Biochemist: The target is the AP2-like DNA-binding integrase domain-containing protein from Roseibacillus ishigakijimensis: MKSKPNLTRFTYETAAFEGWRLCISRGGKTFTKYYSDKQFGGPRQSLAAAESKLAALKDLLENSRKMNGKLTQTTIRKAEKLLKEG

The starting nanobody, numbered sequentially along its chain, is: QVQLVESGGGLVQAGGSLTLSCVASGRTFSDYSFGWFRQAPGKEREFVAAISRSGGRTNYADSVKGRFTISRDDAKNTVYLQMNSLKPEETAVYYCAAVDVDVWGGSEDYYDYWGQGTQVTVSS

Structure prediction before any mutation:
């Protein structure tokens, strides 16, 4: 399985982790979450979880108001809470 | 929030040697895996070498195996690339890269933090 925008694939061949990393930056802030294959029941399941969260996070960040090119604290708090859910 | 600064680049004759250094600051050095990449004019950036968080695993591009050695000195917060038997085609800007996952793979996508690069020029 290959990495795609905002979703990096790791395997035990060259890492001590097998799963996906979600990583997205907006307004000077970076949001990161790891999705383990073991935790989610396989590489397709961990990918599906990461893709679902990425889509939700993009929607939140793209619809948020920015101040001076930066995210508001309210938006950052909402994004961080969204990442914790699921 | 880790900052990386490369140094040690310069002009060297073919067959010569250089040691590159990458000093990391801003976060705990031992949490990071590191890689060296290079980009020659008009080419895509390519993998050179990688070292895991513990230093127990390394990986090298086939073109540099046996001539280049990556190492880390956690006491000095520094990653090294020893380059021996340099060839003119190894003229490039060399970049240090880091990530807080234990990796030794050569994909650029693994690495979140990048230095500014240091120029290495190998003359015939």
């Amino acid at each position: 399985m290959k990495s795609k925008p905002n979703l990096t694939r790791f395997t035990y061949e060259t890492a001590a982790f097998e799963g996906w990393r979600l990583c997205i930056s907006r307004g000077g802030k970076t949001f990161t979450k790891y999705y383990s294959d073991k935790q989610f029941g396989g590489p397709r399941q961990s990918l599906a979880a990461a893709e679902s969260k990425l889509a939700a996070l993009k929607d939140l960040l793209e619809n948020s108001r920015k101040m001076n090119g930066k995210l508001t604290q309210t938006t950052i708090r909402k994004a961080e809470k969204l990442l914790k859910e699921g | 929030q880790v900052q990386l600064v490369e140094s040690g680049g310069g002009l060297v004759q073919a067959g010569g040697s250089l040691t590159l250094s990458c000093v990391a600051s801003g976060r705990t050095f031992s949490d990071y895996s590191f890689g060296w990449f290079r980009q020659a004019p008009g080419k895509e950036r390519e993998f050179v070498a990688a070292i895991s968080r513990s230093g127990g695993r390394t990986n090298y591009a086939d073109s540099v195996k046996g001539r280049f050695t990556i190492s880390r000195d956690d006491a000095k917060n520094t990653v090294y690339l020893q380059m021996n038997s340099l060839k003119p085609e190894e003229t490039a800007v060399y970049y240090c890269a880091a990530v807080d996952v234990d990796v030794w793979g050569g994909s650029e996508d693994y690495y979140d933090y990048w230095g500014q690069g240091t120029q290495v020029t190998v003359s015939s």

Structural biologist: All the structures and binding effects here are computed estimates that experiments would have to confirm.

Biochemist: The first step swaps the binder's W to I at position 104, in CDR3. Gain, loss, or wash?

Structural biologist: A large predicted loss. W104 lies against target T14 and A15 and hydrogen-bonds to the backbone of E13 and T14. With isoleucine, no reliable binding pose emerges, perhaps because it lacks both the broad ring and its NH donor.

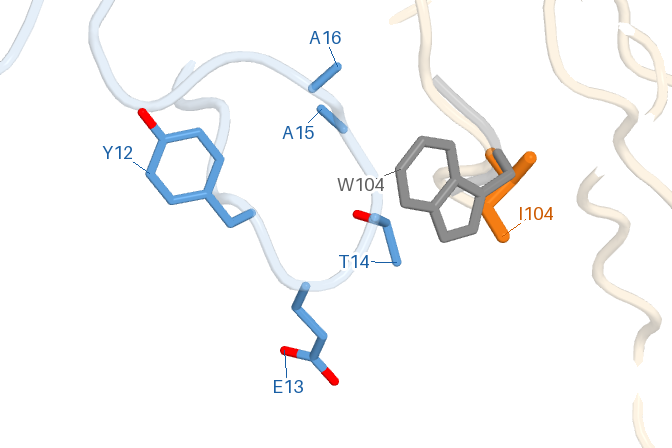
W to I at 104, overlaid on the earlier pose beside target E13, T14 and A15, with the old side chain gray, the new orange and the target blue. Here and below, any dashes link polar atoms that lie close in one sampled model; the text counts only contacts that most of the models share.

Biochemist: Does V to L at position 101 outperform the starting design?

Structural biologist: Yes, it is predicted to, and it becomes the template. Valine packs against target F10 and Y34; the longer leucine also reaches F17, probably filling this aromatic patch better. Binder W104 also picks up contact with target A16.

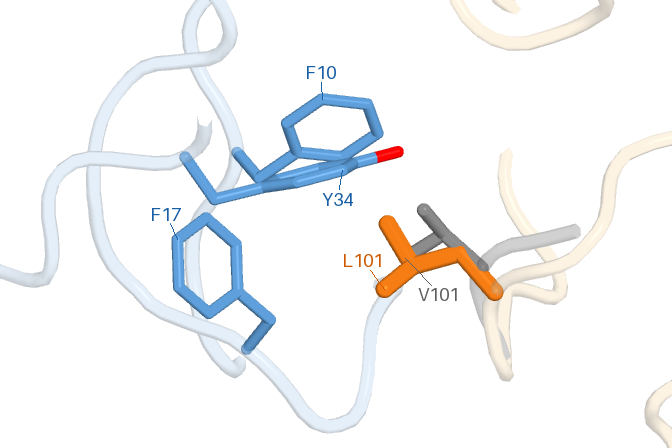
V to L at 101, with target F10, F17 and Y34.

Biochemist: Does D to R at position 109 reduce affinity?

Structural biologist: No, predicted affinity rises, so arginine joins the template. Aspartate hydrogen-bonds to target S3, whereas arginine bonds to the backbone of K4 and L7. Both keep a backbone bond to target R21. A long hydrogen-bond donor seems to suit those carbonyls, even though binder V103 loses touch with target A15.

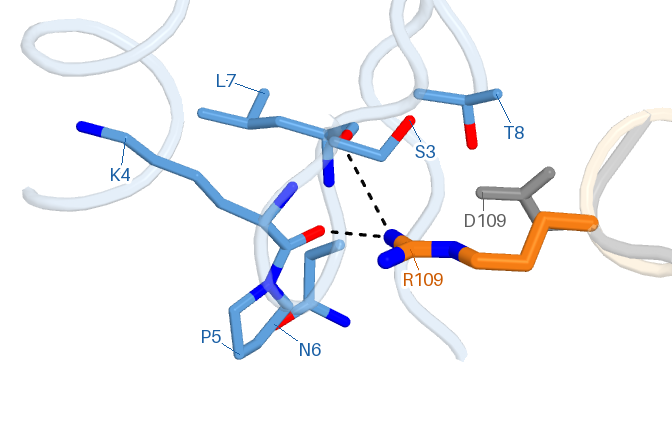
D to R at 109, with target S3, K4 and L7.

Biochemist: L to E at position 101 with V to L at 103: gain, loss, or wash?

Structural biologist: A large predicted loss, with no dependable pose. In the template, both residues pack on target F10. Putting a charge against that aromatic patch is plausibly costly, but the swaps aren't separated here.

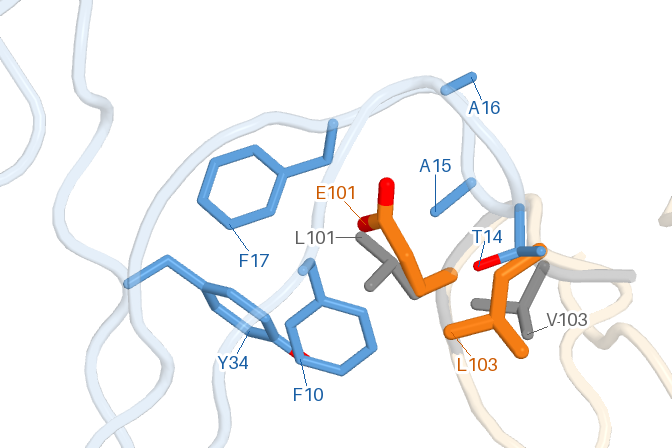
L to E at 101 and V to L at 103, overlaid on the earlier pose near target F10, F17 and Y34.

Biochemist: Is it correct that Y to E at position 110 beats the template?

Structural biologist: No, it underperforms in the prediction. Glutamate still touches target F10 and bonds to T14, but loses tyrosine's packing on T8 and backbone bond to R21. Binder R109 also lets go of target L7. The ring probably helps seat this stretch of CDR3.

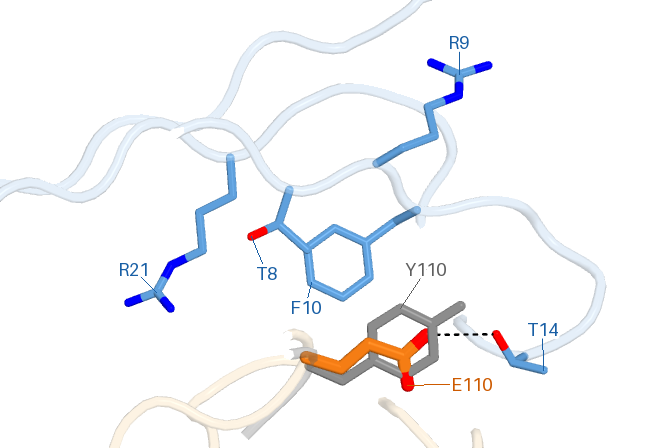
Y to E at 110, with target T8, F10, T14 and R21.

Biochemist: Do D to K at position 31 and D to R at 112 weaken binding?

Structural biologist: No, predicted binding strengthens, and both enter the template. Position 31, in CDR1, makes no lasting target contact either way. At 112, a salt bridge with target R21 gives way to packing against it and a hydrogen bond to T32. Arginines can stack despite their like charges, but neither swap can be credited alone.

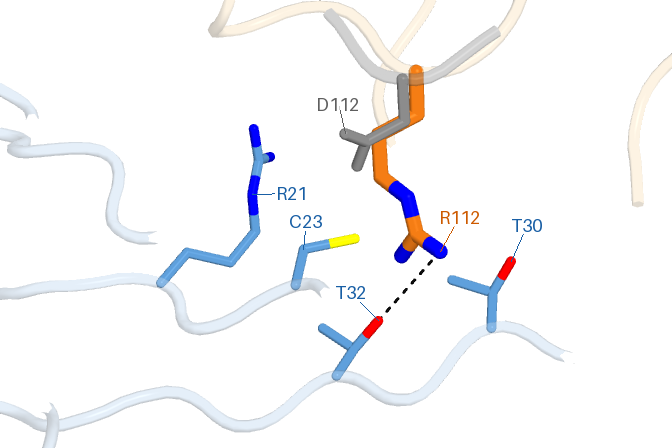
D to R at 112, with target R21 and T32.

Biochemist: Quick check on L to P at position 101 with R to E at 109: gain, loss, or wash?

Structural biologist: A large computed loss. Proline keeps target F10 and Y34 but misses F17. Glutamate rests against target S3 and T8, unable to donate arginine's bonds to the K4 and L7 backbone. Either could hurt, and a new bond from binder D100 to target Y34 doesn't compensate.

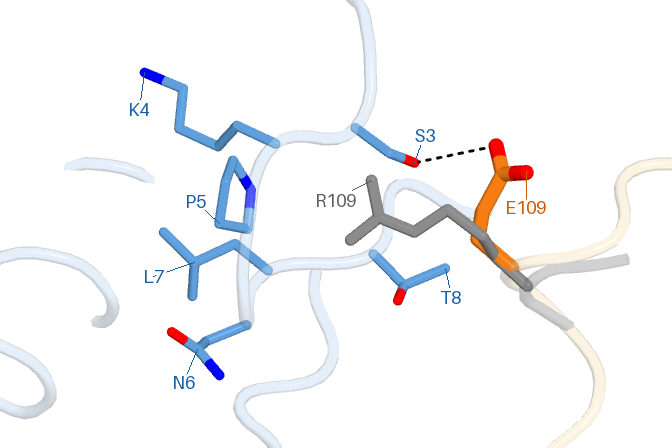
R to E at 109, with target S3, K4, L7 and T8.

Biochemist: Does D to L at position 100 outperform the template?

Structural biologist: No, the predictions are on par, so the template stands. Both residues only graze target Y34, which may be why trading a charge for a hydrophobic group matters so little.

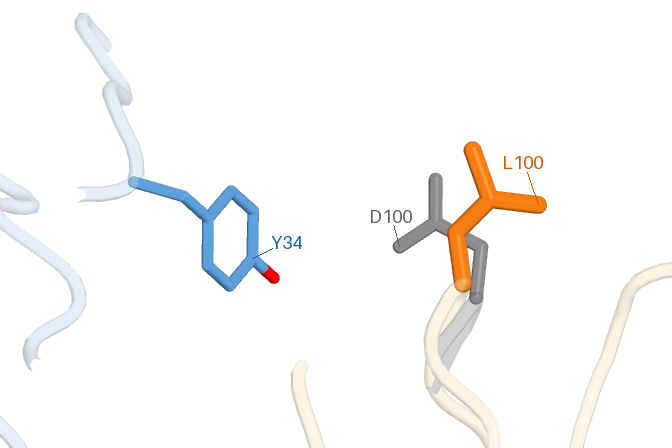
D to L at 100, with target Y34.

Biochemist: Do V to I at position 103 and E to D at 108 reduce affinity?

Structural biologist: No, predicted affinity holds steady, and neither is kept. Isoleucine packs on target F10 and A15, as valine does in this template, while 108 has no stable contact. Binder R109 gains a bond to target T8, and binder Y110 loses its bond to T14.

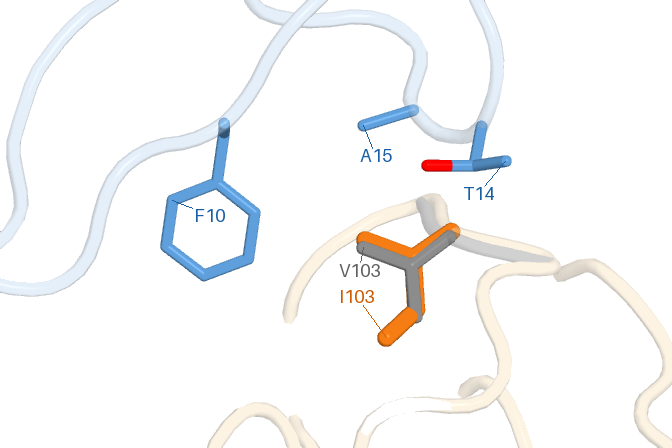
V to I at 103, with target F10 and A15.

Biochemist: V to I at position 103 with R to Q at 109: gain, loss, or wash?

Structural biologist: A predicted gain, and both are carried forward. Isoleucine keeps the same partners, and binder Y110 again loses its bond to target T14. Glutamine gives up target L7 but keeps K4 and R21, and both packs against and bonds to T8. Its neutral amide may suit this lysine- and arginine-rich target, though it isn't tested alone.

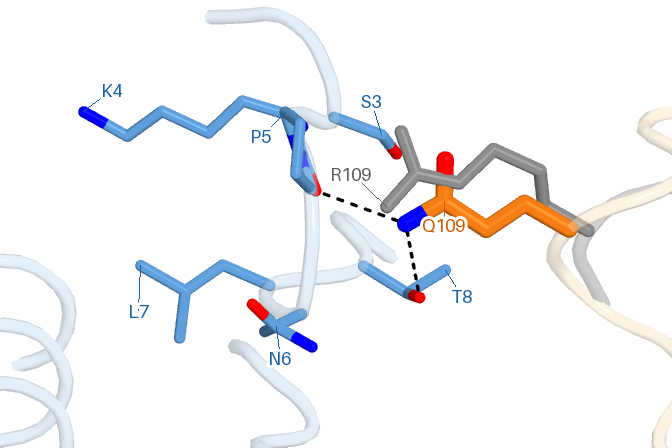
R to Q at 109, with target K4, L7 and T8.

Biochemist: Is I to L at position 103 an improvement on the template?

Structural biologist: No, it is predicted to bind less well. Leucine still packs on target F10 and A15, but binder Q109 loses its contacts with K4 and T8. Valine and isoleucine both branch next to the backbone, which may hold the loop in a shape that leucine doesn't.

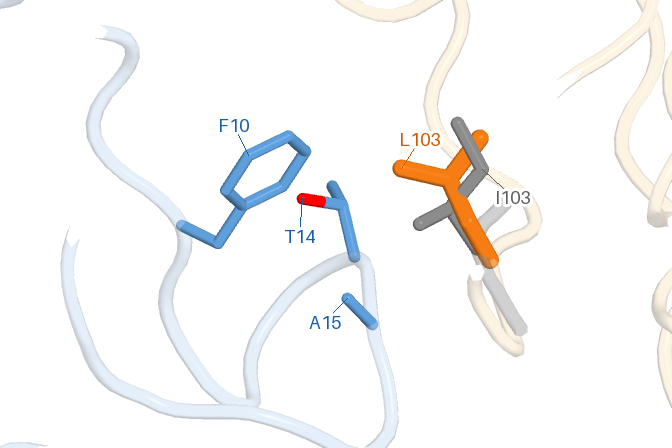
I to L at 103, with target F10 and A15.

Biochemist: Do Q to Y at position 109 and R to Y at 112 lower affinity?

Structural biologist: Yes, predicted affinity drops sharply. Y109 keeps only the backbone bond to target R21, losing K4 and T8. Y112 still packs on R21 and adds a bond to it and contact with C23. That points to 109 as the likelier problem, without proving it.

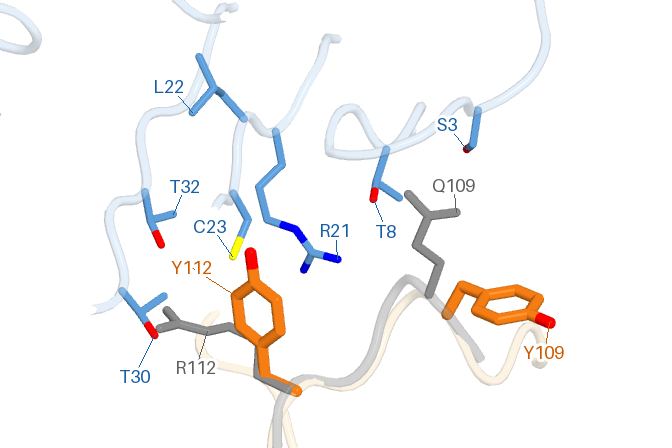
Q to Y at 109 and R to Y at 112, with target T8, R21 and C23.

Biochemist: L to W at position 101 with I to F at 103: gain, loss, or wash?

Structural biologist: A large predicted loss, leaving no trustworthy pose. Leucine and isoleucine share target F10, and larger rings at both positions may simply crowd it.

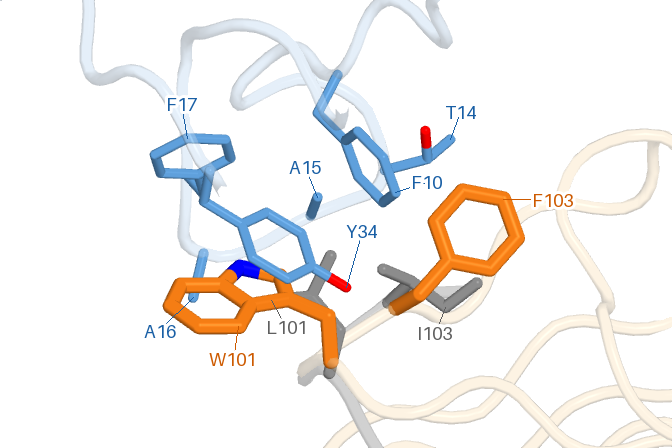
L to W at 101 and I to F at 103, overlaid on the earlier pose near target F10, A15, F17 and Y34.

Biochemist: Does L to G at position 101 beat the template?

Structural biologist: No, it falls far short in the prediction. Without a side chain, the packing on target F10, F17 and Y34 disappears, and binder Q109 loses its bond to K4. This single swap suggests that leucine anchors the loop.

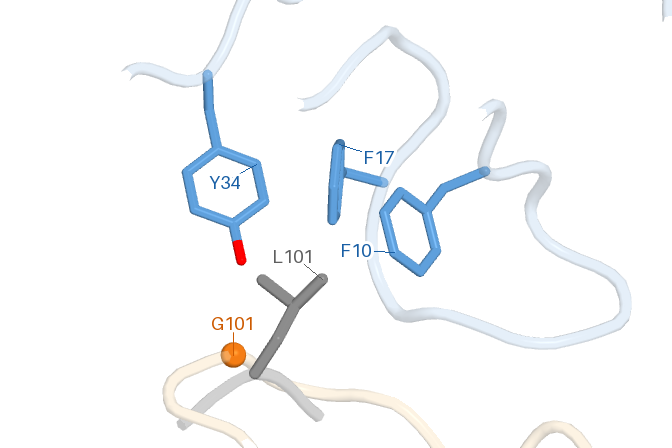
L to G at 101, with target F10, F17 and Y34.

Biochemist: Does N to T at position 59, in CDR2, reduce affinity?

Structural biologist: No, computed affinity is about the same, so asparagine stays. Neither residue holds a contact with the target. Binder Y110 regains its bond to target T14, while binder G105 loses its backbone bond to that residue.

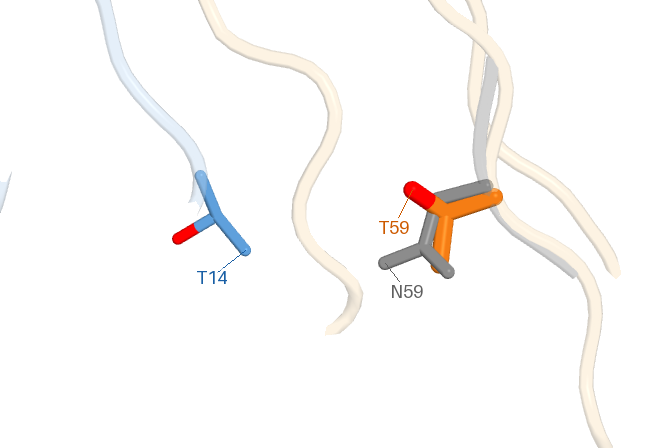
N to T at 59, with target T14.

Biochemist: Q to D at position 109 with Y to M at 110: gain, loss, or wash?

Structural biologist: A predicted loss. Aspartate bonds to target S3 in place of K4 and T8. Methionine keeps target F10 but loses tyrosine's packing on T8. Both backbone bonds to R21 survive, so the side chains probably account for it, in unknown shares.

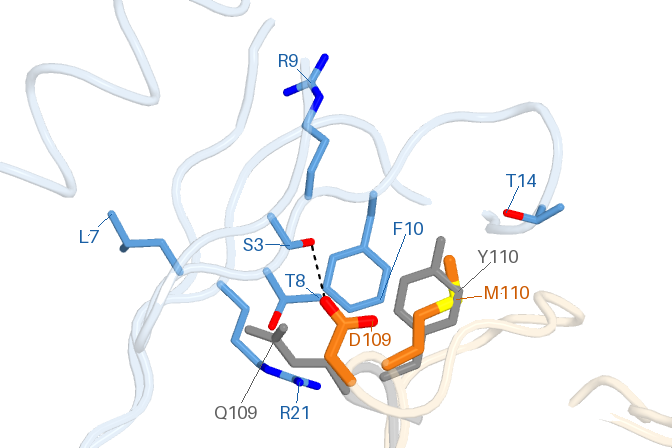
Q to D at 109 and Y to M at 110, with target S3, T8, F10 and R21.

Biochemist: Does D to E at position 100 with W to S at 104 outperform the template?

Structural biologist: No, it is predicted to be far weaker, with no credible pose. D100 only brushes target Y34, while W104 covers E13, T14 and A15. Given the earlier single swaps at these positions, losing tryptophan is the likelier cause.

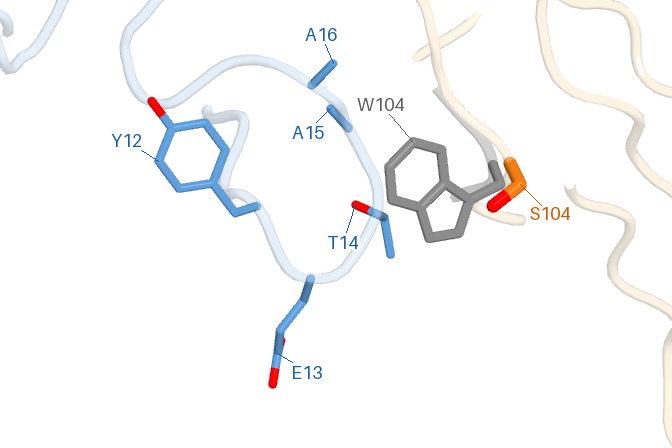
W to S at 104, overlaid on the earlier pose beside target E13, T14 and A15.

Biochemist: Does N to S at position 59 weaken binding?

Structural biologist: No, predicted binding is steady, and the template is unchanged. Serine, like asparagine, makes no persistent target contact. Binder Y110's bond to target T14 reappears without evident benefit.

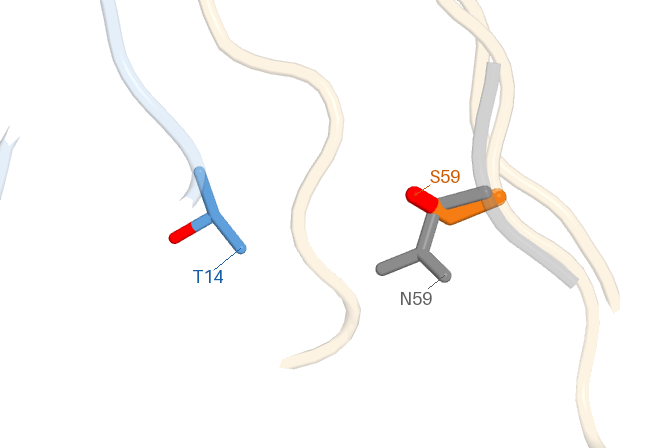
N to S at 59, with target T14.

Biochemist: Which design comes out best overall?

Structural biologist: The current template, with K31, L101, I103, Q109 and R112. Its interface is confidently modelled, and it is predicted to bind far better than the start.

Its sequence is: QVQLVESGGGLVQAGGSLTLSCVASGRTFSKYSFGWFRQAPGKEREFVAAISRSGGRTNYADSVKGRFTISRDDAKNTVYLQMNSLKPEETAVYYCAAVDLDIWGGSEQYYRYWGQGTQVTVSS

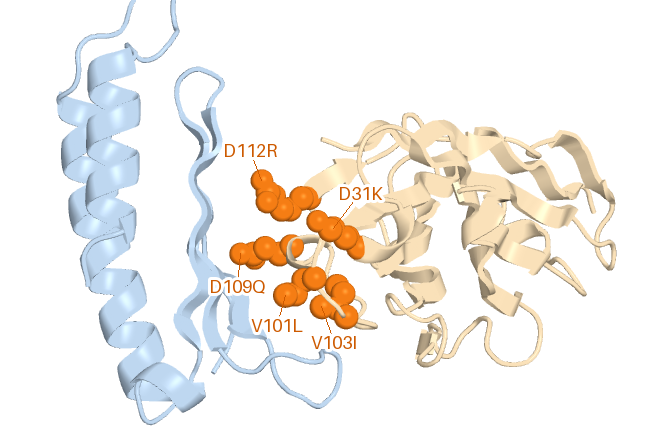
The final complex, with the target pale blue, the binder pale orange and the side chains that differ from the start as orange spheres.

Biochemist: So what does this target want from a binder?

Structural biologist: The predictions favor a CDR3 fitted around target F10. They prefer leucine at binder position 101, reaching target F10, F17 and Y34, and a beta-branched isoleucine or valine at 103, against F10 and A15. Tryptophan at 104 covers the target's E13 to A15 loop, flanked by backbone bonds from binder D102 to A16 and binder G105 to T14.

At 109 they favor a long, flexible hydrogen-bond donor, glutamine or arginine, reaching the target's K4 backbone. Tyrosine at 110 packs on target T8 and F10. Arginine at 112 lies against target R21, though its benefit is never separated from that of K31. Binder positions 59 and 100 look tolerant.

They argue against replacing W104, stripping the side chain from 101, or using leucine at 103 or acids at 109 and 110. On the weaker evidence of paired swaps, they also disfavor a charge or proline at 101 and bulky rings at 101, 103 or 109.